The antibody Fv in these designs covered a lysine-rich face of its target, an organic hydroperoxide resistance protein. That face combines a helix running through Glu86, Ala90, Lys93 and Glu94, a turn at Lys103 and Gly104, and a nearby strand holding Asn109 and Ile110.

Target sequence: MAKALGGQGDVGKTNPEELFAAGYGACFQSAMNASAISLKIKMPEREEDSVVETTVHLVGDMKKLDMGIRVDMKVKVKGLERNQLEKVVAKAKEVCPYSRATKGNVTTNIEVVHG

The structures and the rankings by predicted binding were all computed, and no experiment stands behind them. HC and LC mark the binder's heavy and light chains, each numbered sequentially from its first residue. Each mutant was compared with the parent, meaning the best design so far.

Starting design (HC, then LC): VH: EVQLQQSGAELVKAGASVKLSCPASGLDILGYYSHWVKQRPEQGLEWIGRIFPFIDFTKFDPKFQGKATITADTSSNTAYLQLSSLTSEDTAVYYCAREDYFGNDYWGQGTTLTVSS VL: DIQMTQSSSSFSVSLGDRVTITCKATEDVTFDLAWYQQKPGSAPRLLISGAFFPKTGVPSRFSGSGSGKDYTLSITSLQTEDVATYYCQQDHRIPYTFGGGTKLEIK

A model of the two together, with the target as the first chain:
Amino acid sequence: MAKALGGQGDVGKTNPEELFAAGYGACFQSAMNASAISLKIKMPEREEDSVVETTVHLVGDMKKLDMGIRVDMKVKVKGLERNQLEKVVAKAKEVCPYSRATKGNVTTNIEVVHG
Amino acid sequence: EVQLQQSGAELVKAGASVKLSCPASGLDILGYYSHWVKQRPEQGLEWIGRIFPFIDFTKFDPKFQGKATITADTSSNTAYLQLSSLTSEDTAVYYCAREDYFGNDYWGQGTTLTVSS
Amino acid sequence: DIQMTQSSSSFSVSLGDRVTITCKATEDVTFDLAWYQQKPGSAPRLLISGAFFPKTGVPSRFSGSGSGKDYTLSITSLQTEDVATYYCQQDHRIPYTFGGGTKLEIK
Repeated sequence: MAKALGGQGDVGKTNPEELFAAGYGACFQSAMNASAISLKIKMPEREEDSVVETTVHLVGDMKKLDMGIRVDMKVKVKGLERNQLEKVVAKAKEVCPYSRATKGNVTTNIEVVHG
Repeated sequence: EVQLQQSGAELVKAGASVKLSCPASGLDILGYYSHWVKQRPEQGLEWIGRIFPFIDFTKFDPKFQGKATITADTSSNTAYLQLSSLTSEDTAVYYCAREDYFGNDYWGQGTTLTVSS
Repeated sequence: DIQMTQSSSSFSVSLGDRVTITCKATEDVTFDLAWYQQKPGSAPRLLISGAFFPKTGVPSRFSGSGSGKDYTLSITSLQTEDVATYYCQQDHRIPYTFGGGTKLEIK
């Protein structure tokens, strides 16, 4: 087992929640970039100045086999006015494939942190 | 042209059931959510529930579970709302609604349901 | 459930006015907020989606704003055809609840 070789599986991300979080976060960042172009808002050129931190939580009742997920995102983008960033995030929620796929089933909370 | 042509007004006795229909043209029901919304006179709008017909997947406001059943018939491009155990509180206008892939919404004209004692 | 409150049930307005209609949610809905217009005898019409984005065919005098729990629909230079009832709706979490509505009436 990968665990026997150093304390974690090869990726340490075999947890399904972490894989979903990584996919959603990456997709949401792409959606924000596309949305900004559509809104004629310039995103920062440096990758480190635009970060989407995504956490997925298991929710529900295991005893009833009524389990689901909740997504929490923190969006940190430098060099934008707050109202510009809010519009980019709002548009990204409408166009992001993960956001569209989860709508009505998975609660997704987004905190906008600008700098 | 997209049209949602809801079934006509209904007068139904308390305790009975009714099934309202919302046939659509110009937009395939299969790939989009169909919603049902209730509006009582001088009351606001209440979202009842929705169906995704491709996989027959429904969700309801909890207060309508047991009262409402939402179905779809993809071959006739029609969404349905069935209401059971009717009471005077069910007297309302019922709208069906759906979105296209551009985010535009389409609403039926509404079906007036009157529940008599 | 997320409750949506529109603080005013009606406004008396004059043509050409700037009108501001507010909507407050009991939880942060993170821009999952729509505005609808309804005229007597007609179905609702979606005006604004995603808190900010007017739908095709909506006059430019309509705009949406807000964040978190607090959202606003603004109408600049009110026209006769804008006399209607306006509803907000959250689509953040099922059930997708509506506000109680705000009716505009001409003075």

In the starting model, LC Phe31, Phe52 and Phe53 lay against the target helix around Ala90. LC Asp32 formed a salt bridge with the target's Lys93, and LC Asp91 formed one with Lys103.

### Trial 1: HC R50Q / LC T30M

HC Arg50, in CDR-H2, made only light contact with the target's Lys103 and Gly104. LC Thr30, in CDR-L1, hydrogen-bonded to Lys93 through both its backbone and its side chain. The double mutant ranked about level with the parent, so the pair was predicted to be tolerated, and the starting design remained the parent. LC Met30 kept the backbone bond and gained contact with Asn109 and Ile110. That nonpolar contact may have offset the lost side-chain hydrogen bond.

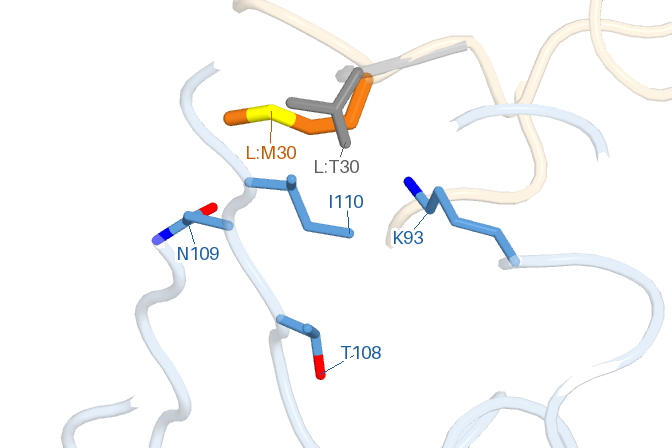
LC T30M beside the target's Lys93, Thr108, Asn109 and Ile110, with the old side chain in gray, the new one in orange and target residues in blue. Dashes in these pictures mark polar contacts in a single prediction; the discussion ignores those that don't recur across predictions.

### Trial 2: LC F31V / LC F53L

Both mutations shortened aromatic side chains facing the target helix. LC Phe31 touched Glu86, Val89 and Ala90, while LC Phe53, in CDR-L2, covered Leu39, Lys87, Ala90, Lys91 and Glu94. The mutant ranked far lower, and the parent stayed in place. The model gave no reliable placement for either new residue. Lost aromatic surface is a plausible cause, though the two changes cannot be separated.

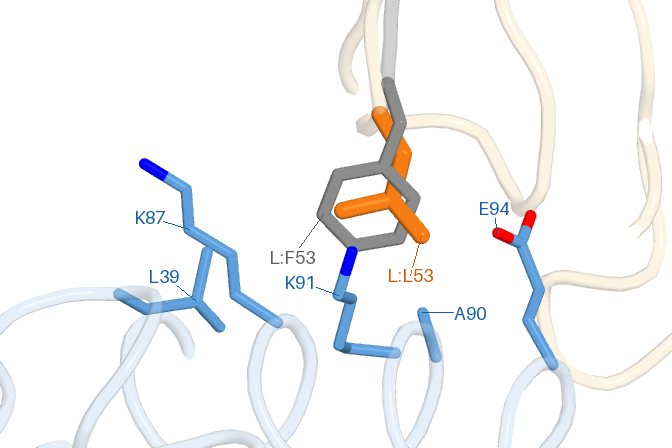
LC F53L beside the target's Leu39, Lys87, Ala90, Lys91 and Glu94.

### Trial 3: LC F53I / LC I94R

LC Phe53 was changed again, this time to a branched aliphatic residue. Alongside it, LC Ile94 in CDR-L3, which rested on the target's Gly104, became arginine. Together the mutations were predicted to be strongly damaging, and the parent was kept. Neither new side chain was placed with confidence. Isoleucine lacks phenylalanine's aromatic ring, and arginine adds positive charge near Lys103; either could have contributed.

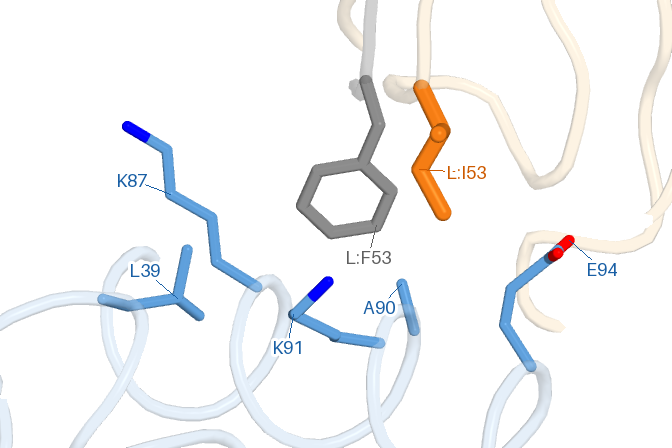
LC F53I beside the target's Leu39, Lys87, Ala90, Lys91 and Glu94.

### Trial 4: LC G50N / LC Y96L

LC Gly50, in CDR-L2, hydrogen-bonded to the target's Glu94 through its backbone. LC Tyr96, in CDR-L3, used its side chain to hydrogen-bond to the backbone of Gly104. This mutant, too, ranked far lower than the parent, which was retained. With no dependable pose, the new contacts could not be read. Leucine cannot make the tyrosine's side-chain hydrogen bond, which may be part of the explanation.

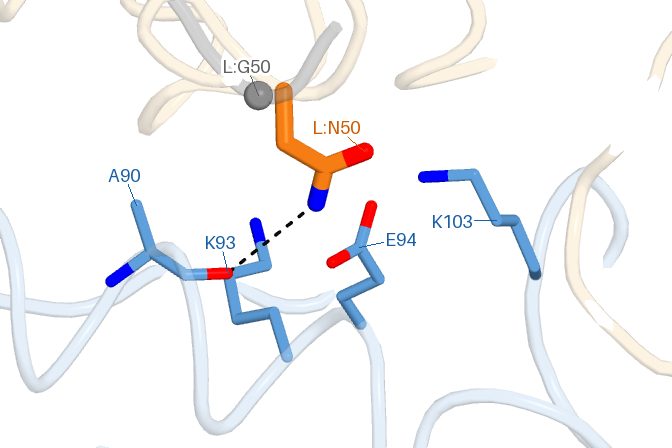
LC G50N beside the target's Ala90, Lys93, Glu94 and Lys103.

### Trial 5: HC F102G / LC T30Q

HC Phe102, in CDR-H3, had no steady contact with the target. LC Thr30 still had its backbone and side-chain hydrogen bonds to Lys93. The pair was predicted to be advantageous: the mutant ranked higher and became the new parent. LC Gln30 kept the backbone bond to Lys93, touched Asn109, and hydrogen-bonded through its side chain to the backbone of Ile110. Glutamine's longer polar side chain probably suited this strand, although the contribution of HC F102G remains unknown.

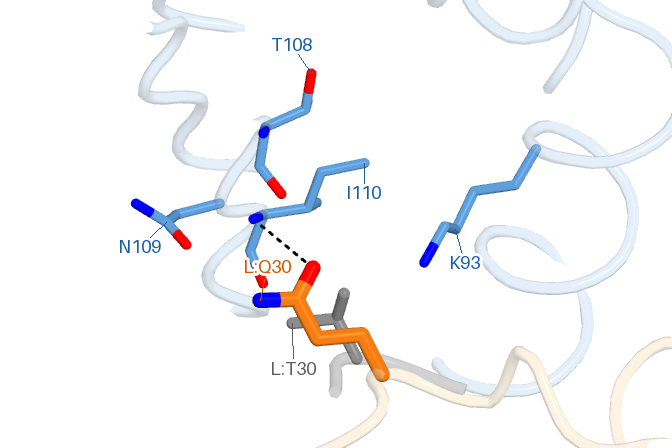
LC T30Q beside the target's Lys93, Thr108, Asn109 and Ile110.

### Trial 6: HC K59G / HC Y101D / LC S49R / LC D91R

HC Lys59 lightly touched the target's Gly104 and Asn105. HC Tyr101 lay against Arg100 and also hydrogen-bonded to it through its backbone. LC Ser49 hydrogen-bonded to Glu94, and LC Asp91 held its salt bridge with Lys103. The quadruple mutant ranked far lower, leaving the parent unchanged, and its interface was not modelled reliably. Replacing LC Asp91 with arginine set positive charge against Lys103, a likely but unisolated problem.

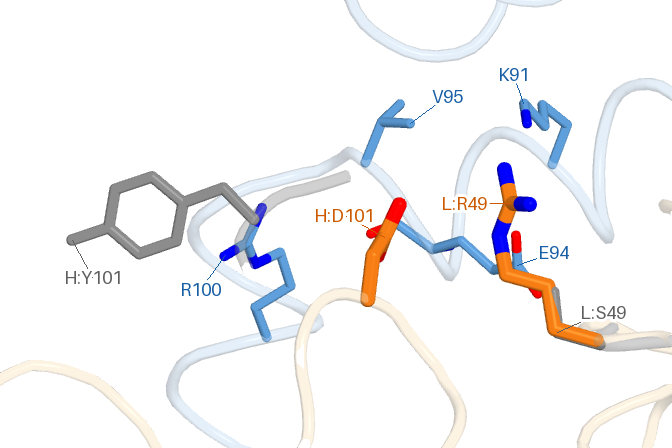
HC Y101D and LC S49R, laid onto the earlier design's pose, beside the target's Lys91, Glu94, Val95 and Arg100.

### Trial 7: HC Y33R / HC R50G / HC F54A / HC D105E

Of the four original residues, only HC Arg50 had a steady contact, a side-chain hydrogen bond to the backbone of the target's Lys103. HC Tyr33, Phe54 and Asp105 had none. The combination ranked higher than the parent and replaced it. HC Arg33 now hydrogen-bonded to the backbone of Arg100, while LC Gln30 gained a hydrogen bond to Asn109. HC Gly50, Ala54 and Glu105 made no steady contact. The new polar contacts may have compensated for losing HC Arg50, but no single mutation can claim the gain.

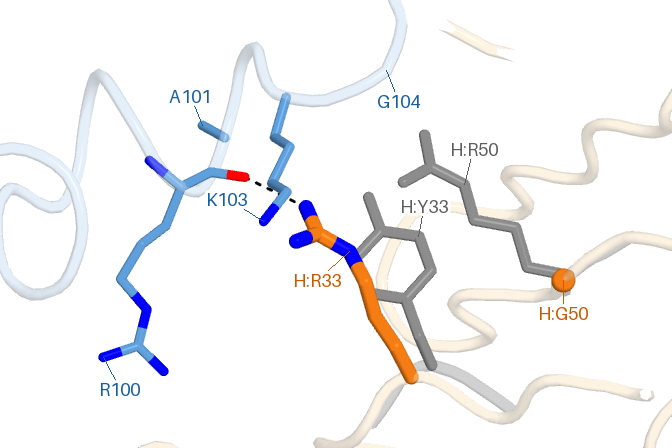
HC Y33R and HC R50G beside the target's Arg100, Ala101, Lys103 and Gly104.

### Trial 8: HC R33E / LC G50F

The first mutation reversed the charge of HC Arg33, which bonded to the backbone of Arg100. The second put a large aromatic ring in place of LC Gly50, whose backbone bonded to Glu94. The mutant ranked lower, and the parent was carried forward. HC Glu33 lost steady contact. LC Phe50 touched Lys93 and Glu94, and LC Lys55 gained a salt bridge with Glu94. These additions evidently did not make up for the hydrogen bonds lost.

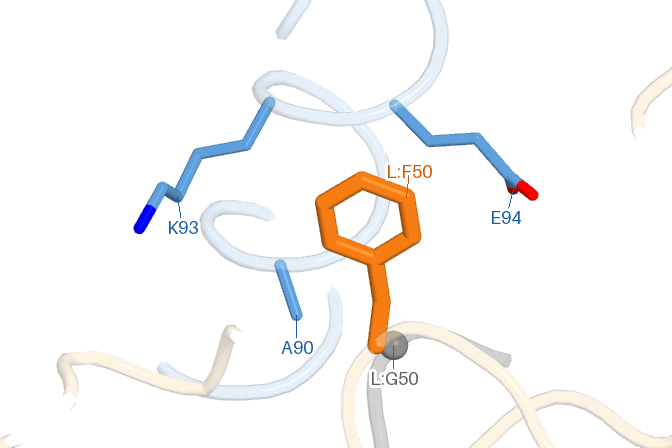
LC G50F beside the target's Ala90, Lys93 and Glu94.

### Trial 9: HC R33W / HC Y101E

HC Arg33 was exchanged for a bulky aromatic residue, and HC Tyr101, the neighbor of the target's Arg100, for an acidic one. Predicted to be damaging as a pair, the mutations ranked below the parent, which stayed. HC Trp33 had no steady contact. HC Glu101 kept the backbone hydrogen bond to Arg100 but not the tyrosine's side-chain contact. An acidic residue near arginine might seem favorable, yet here it did not replace that aromatic surface.

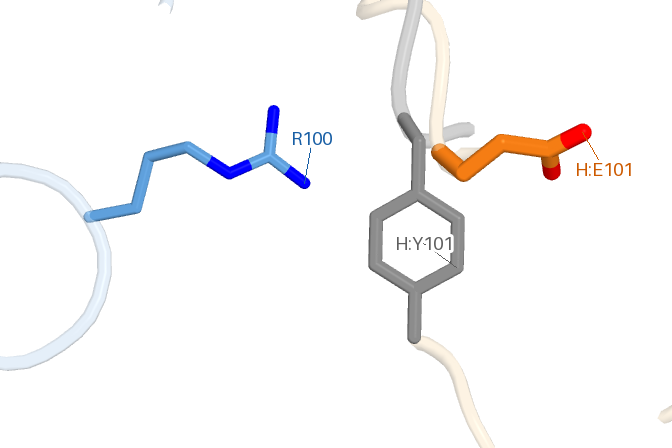
HC Y101E beside the target's Arg100.

### Trial 10: HC K59Y / LC Q30W

HC Lys59 made slight contact with Gly104 and Asn105. LC Gln30 bonded to Lys93, Asn109 and the backbone of Ile110. The mutant ranked lower, and the parent remained. HC Tyr59 settled against Gly104. LC Trp30 reached Asn109, Ile110 and Glu111, but lost the bond to Ile110's backbone. HC Arg33 and Glu99 gained contact with Lys103, whereas LC Ile94 lost Gly104. The lost polar bond may have mattered, but the contacts, several of them new, do not fully explain the result.

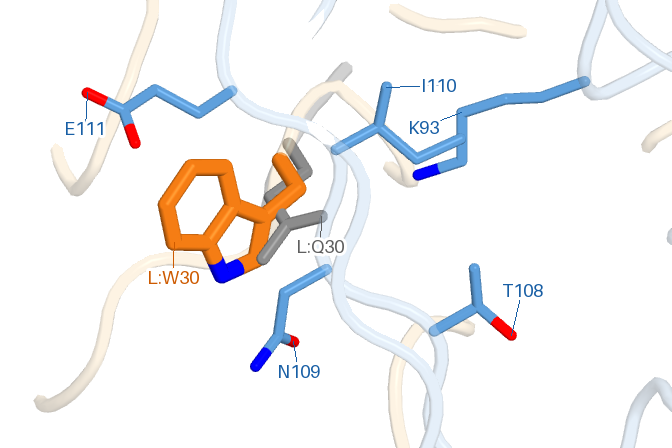
LC Q30W beside the target's Lys93, Thr108, Asn109, Ile110 and Glu111.

### Trial 11: LC F31K / LC D32G

LC Phe31 lay against Glu86 and Ala90, and next to it LC Asp32 formed the salt bridge with the target's Lys93. The mutant fell far below the parent, which was kept. No trustworthy pose emerged. The mutations removed an aromatic side chain and a negative charge facing a lysine, both plausible losses that this trial could not separate.

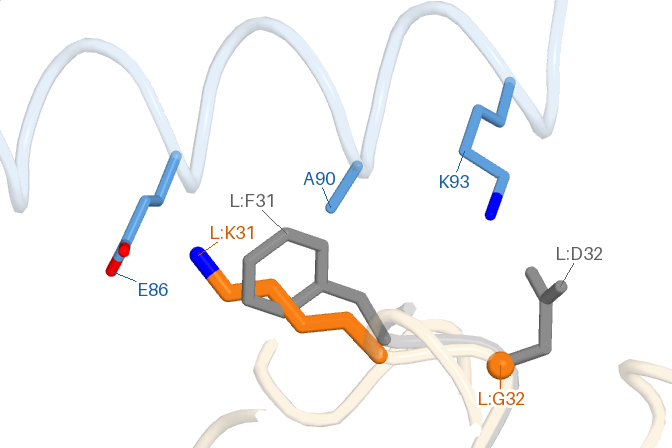
LC F31K and LC D32G, laid onto the earlier design's pose, beside the target's Glu86, Ala90 and Lys93.

### Trial 12: HC R33W / LC F31H / LC F52W / LC Y96Q

HC Arg33 bonded to the backbone of Arg100. LC Phe31 touched Glu86 and Ala90, LC Phe52 touched Lys87 and Ala90, and LC Tyr96 grazed Lys103 and Gly104. Collectively the mutations were predicted to be severely damaging, so the parent stayed. LC His31 kept both contacts, and LC Trp52 added Glu86. However, HC Trp33 made only light contact, LC Gln96 made none that was steady, and LC Gln30 lost its bond to Asn109. Those polar losses may have contributed, though they hardly account for so large a drop.

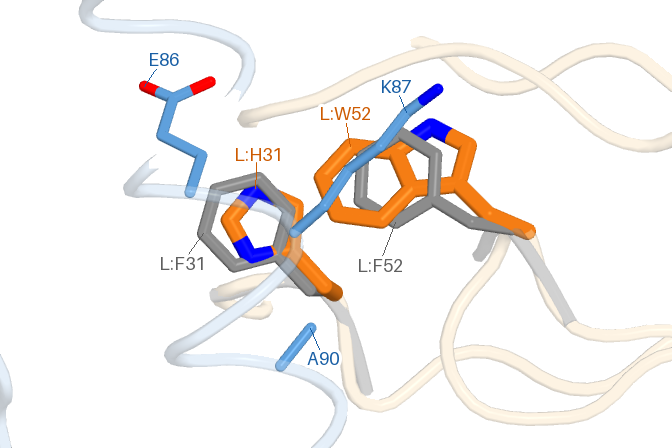
LC F52W and LC F31H beside the target's Glu86, Lys87 and Ala90.

### Trial 13: HC K59N / LC F31R / LC G50L / LC Y96K

Here HC Lys59 and LC Tyr96 both lay lightly by Gly104, LC Phe31 covered Glu86 and Ala90, and LC Gly50 bonded to Glu94 through its backbone. The mutant ranked far lower and did not displace the parent. Its contacts could not be assigned confidently. LC Lys96 brought extra positive charge toward Lys103, one possible source of trouble among four.

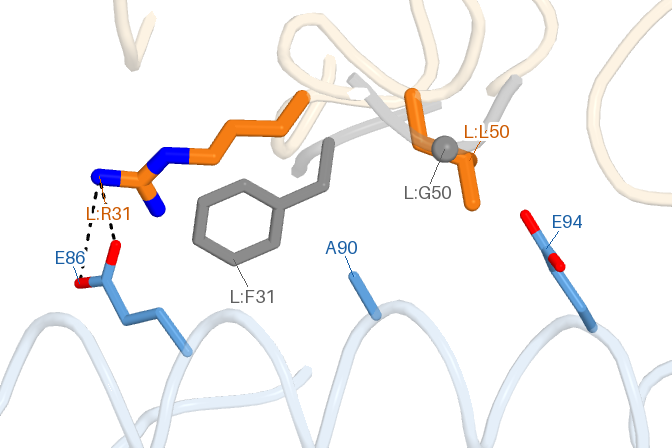
LC F31R and LC G50L beside the target's Glu86, Ala90 and Glu94.

### Trial 14: LC I94E / LC Y96F

LC Ile94 rested on the target's Gly104, and LC Tyr96 lightly touched Lys103 and Gly104. The mutant ranked lower, and the parent was retained. LC Glu94 and LC Phe96 both sat against Gly104, while HC Arg33 and HC Glu99 gained contacts with Lys103. The modelled contacts therefore do not explain the decline.

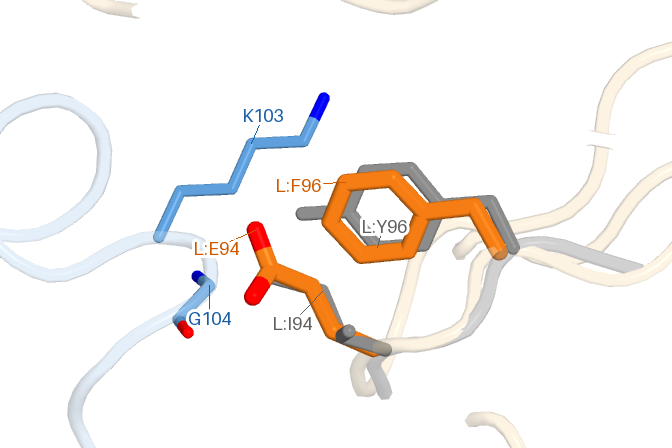
LC I94E and LC Y96F beside the target's Lys103 and Gly104.

### Trial 15: LC V29I / LC F53P

LC Val29, in CDR-L1, made slight contact with Lys93. LC Phe53 covered Leu39, Lys87, Ala90 and Lys91. The pair ranked far lower, and the parent held its place. LC Ile29 behaved much like valine, but LC Pro53 had no steady target contact. LC Phe52 gained Glu86, which did not compensate. Loss of the aromatic surface at position 53 is the likeliest reason.

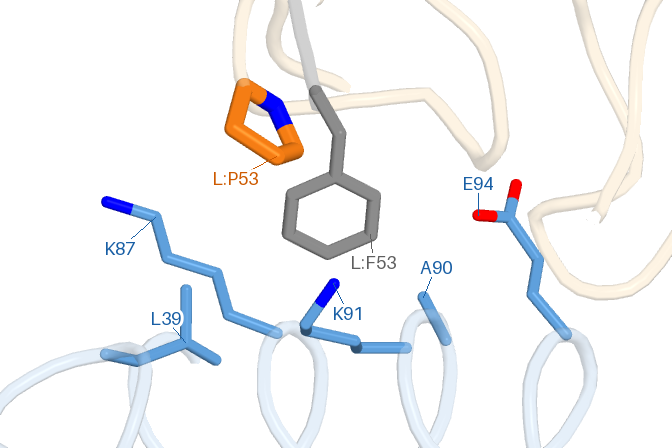
LC F53P beside the target's Leu39, Lys87, Ala90, Lys91 and Glu94.

### Trial 16: HC R33D / LC F53G

HC Arg33, bonded to the backbone of Arg100, became acidic, and LC Phe53, spread over the target helix, lost its side chain. The mutant ranked lower than the parent, which remained. Neither HC Asp33 nor LC Gly53 made steady contact, although LC Phe52 again gained Glu86. The double loss of a polar bond and aromatic surface fits the decline.

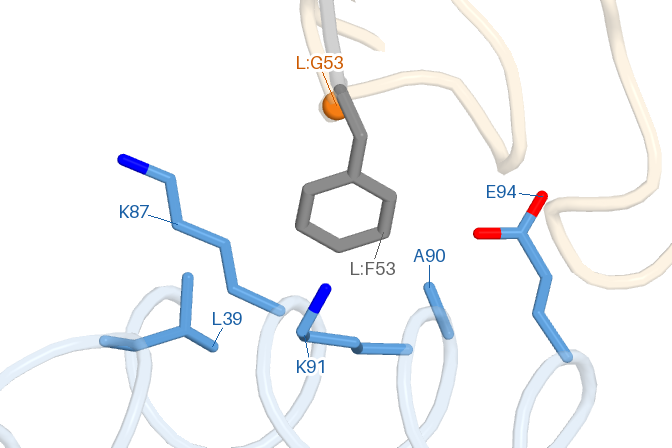
LC F53G beside the target's Leu39, Lys87, Ala90, Lys91 and Glu94.

### Trial 17: HC F57L / HC D100G

HC Phe57, in CDR-H2, lay against the target's Asn105, and HC Asp100, in CDR-H3, lightly touched Arg100. The mutations were jointly predicted to be advantageous; the mutant ranked higher and became the parent. HC Leu57 kept contact with Asn105, while HC Gly100 made none that was steady. HC Arg33 additionally engaged Lys103, including its backbone, and LC Arg93 hydrogen-bonded to Asn109. These polar gains may have helped, but the two mutations were not tested apart.

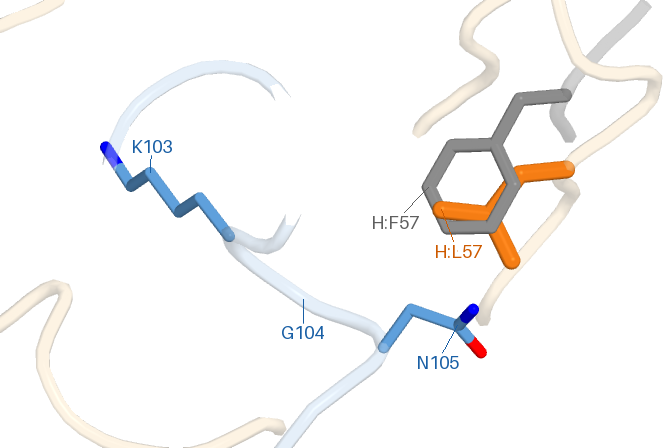
HC F57L beside the target's Lys103, Gly104 and Asn105.

### The best design and its lessons

The Trial 17 mutant was the best overall and ranked far higher than the starting design. It carried HC Y33R, R50G, F54A, F57L, D100G, F102G and D105E, plus LC T30Q.

Final design (HC, then LC): VH: EVQLQQSGAELVKAGASVKLSCPASGLDILGYRSHWVKQRPEQGLEWIGGIFPAIDLTKFDPKFQGKATITADTSSNTAYLQLSSLTSEDTAVYYCAREGYGGNEYWGQGTTLTVSS VL: DIQMTQSSSSFSVSLGDRVTITCKATEDVQFDLAWYQQKPGSAPRLLISGAFFPKTGVPSRFSGSGSGKDYTLSITSLQTEDVATYYCQQDHRIPYTFGGGTKLEIK

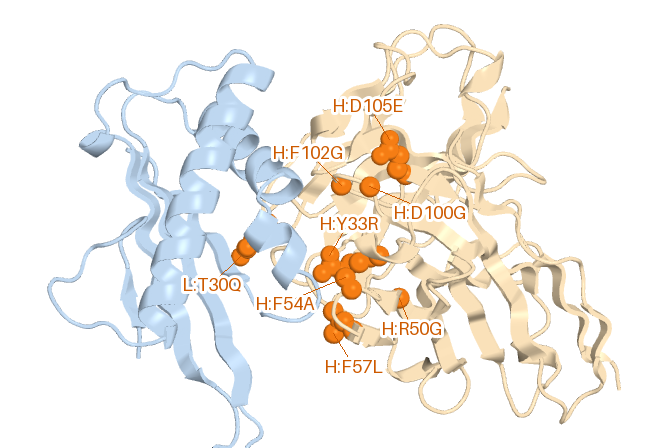
The whole final complex, with the target in pale blue, the binder in pale orange, and side chains that differ from the start shown as orange spheres.

The predictions favored aromatic residues against the helix around Ala90. LC Phe53 is the best supported: leucine, isoleucine, proline and glycine all appeared in lower-ranked mutants, always with a partner mutation. LC Phe31 followed the same pattern with valine, lysine, histidine and arginine, although histidine kept its contacts. LC Phe52 was varied only once, within a group.

Near the lysines, the predictions favored keeping acidic residues: LC Asp32 facing Lys93 and LC Asp91 facing Lys103, where the final model also placed HC Glu99. Putting positive charge at LC position 91 or 96 looked risky, though neither was tested alone. LC Gly50 was best left small, since asparagine, phenylalanine and leucine all came with lower rankings.

At LC position 30, a polar side chain able to reach Asn109 and Ile110 looked best; glutamine accompanied a gain, methionine a tie and tryptophan a decline. At HC position 33, arginine was favored over glutamate, aspartate and tryptophan, and HC Tyr101 seemed worth keeping beside Arg100. Because every trial combined mutations, these remain computed preferences, not proven rules.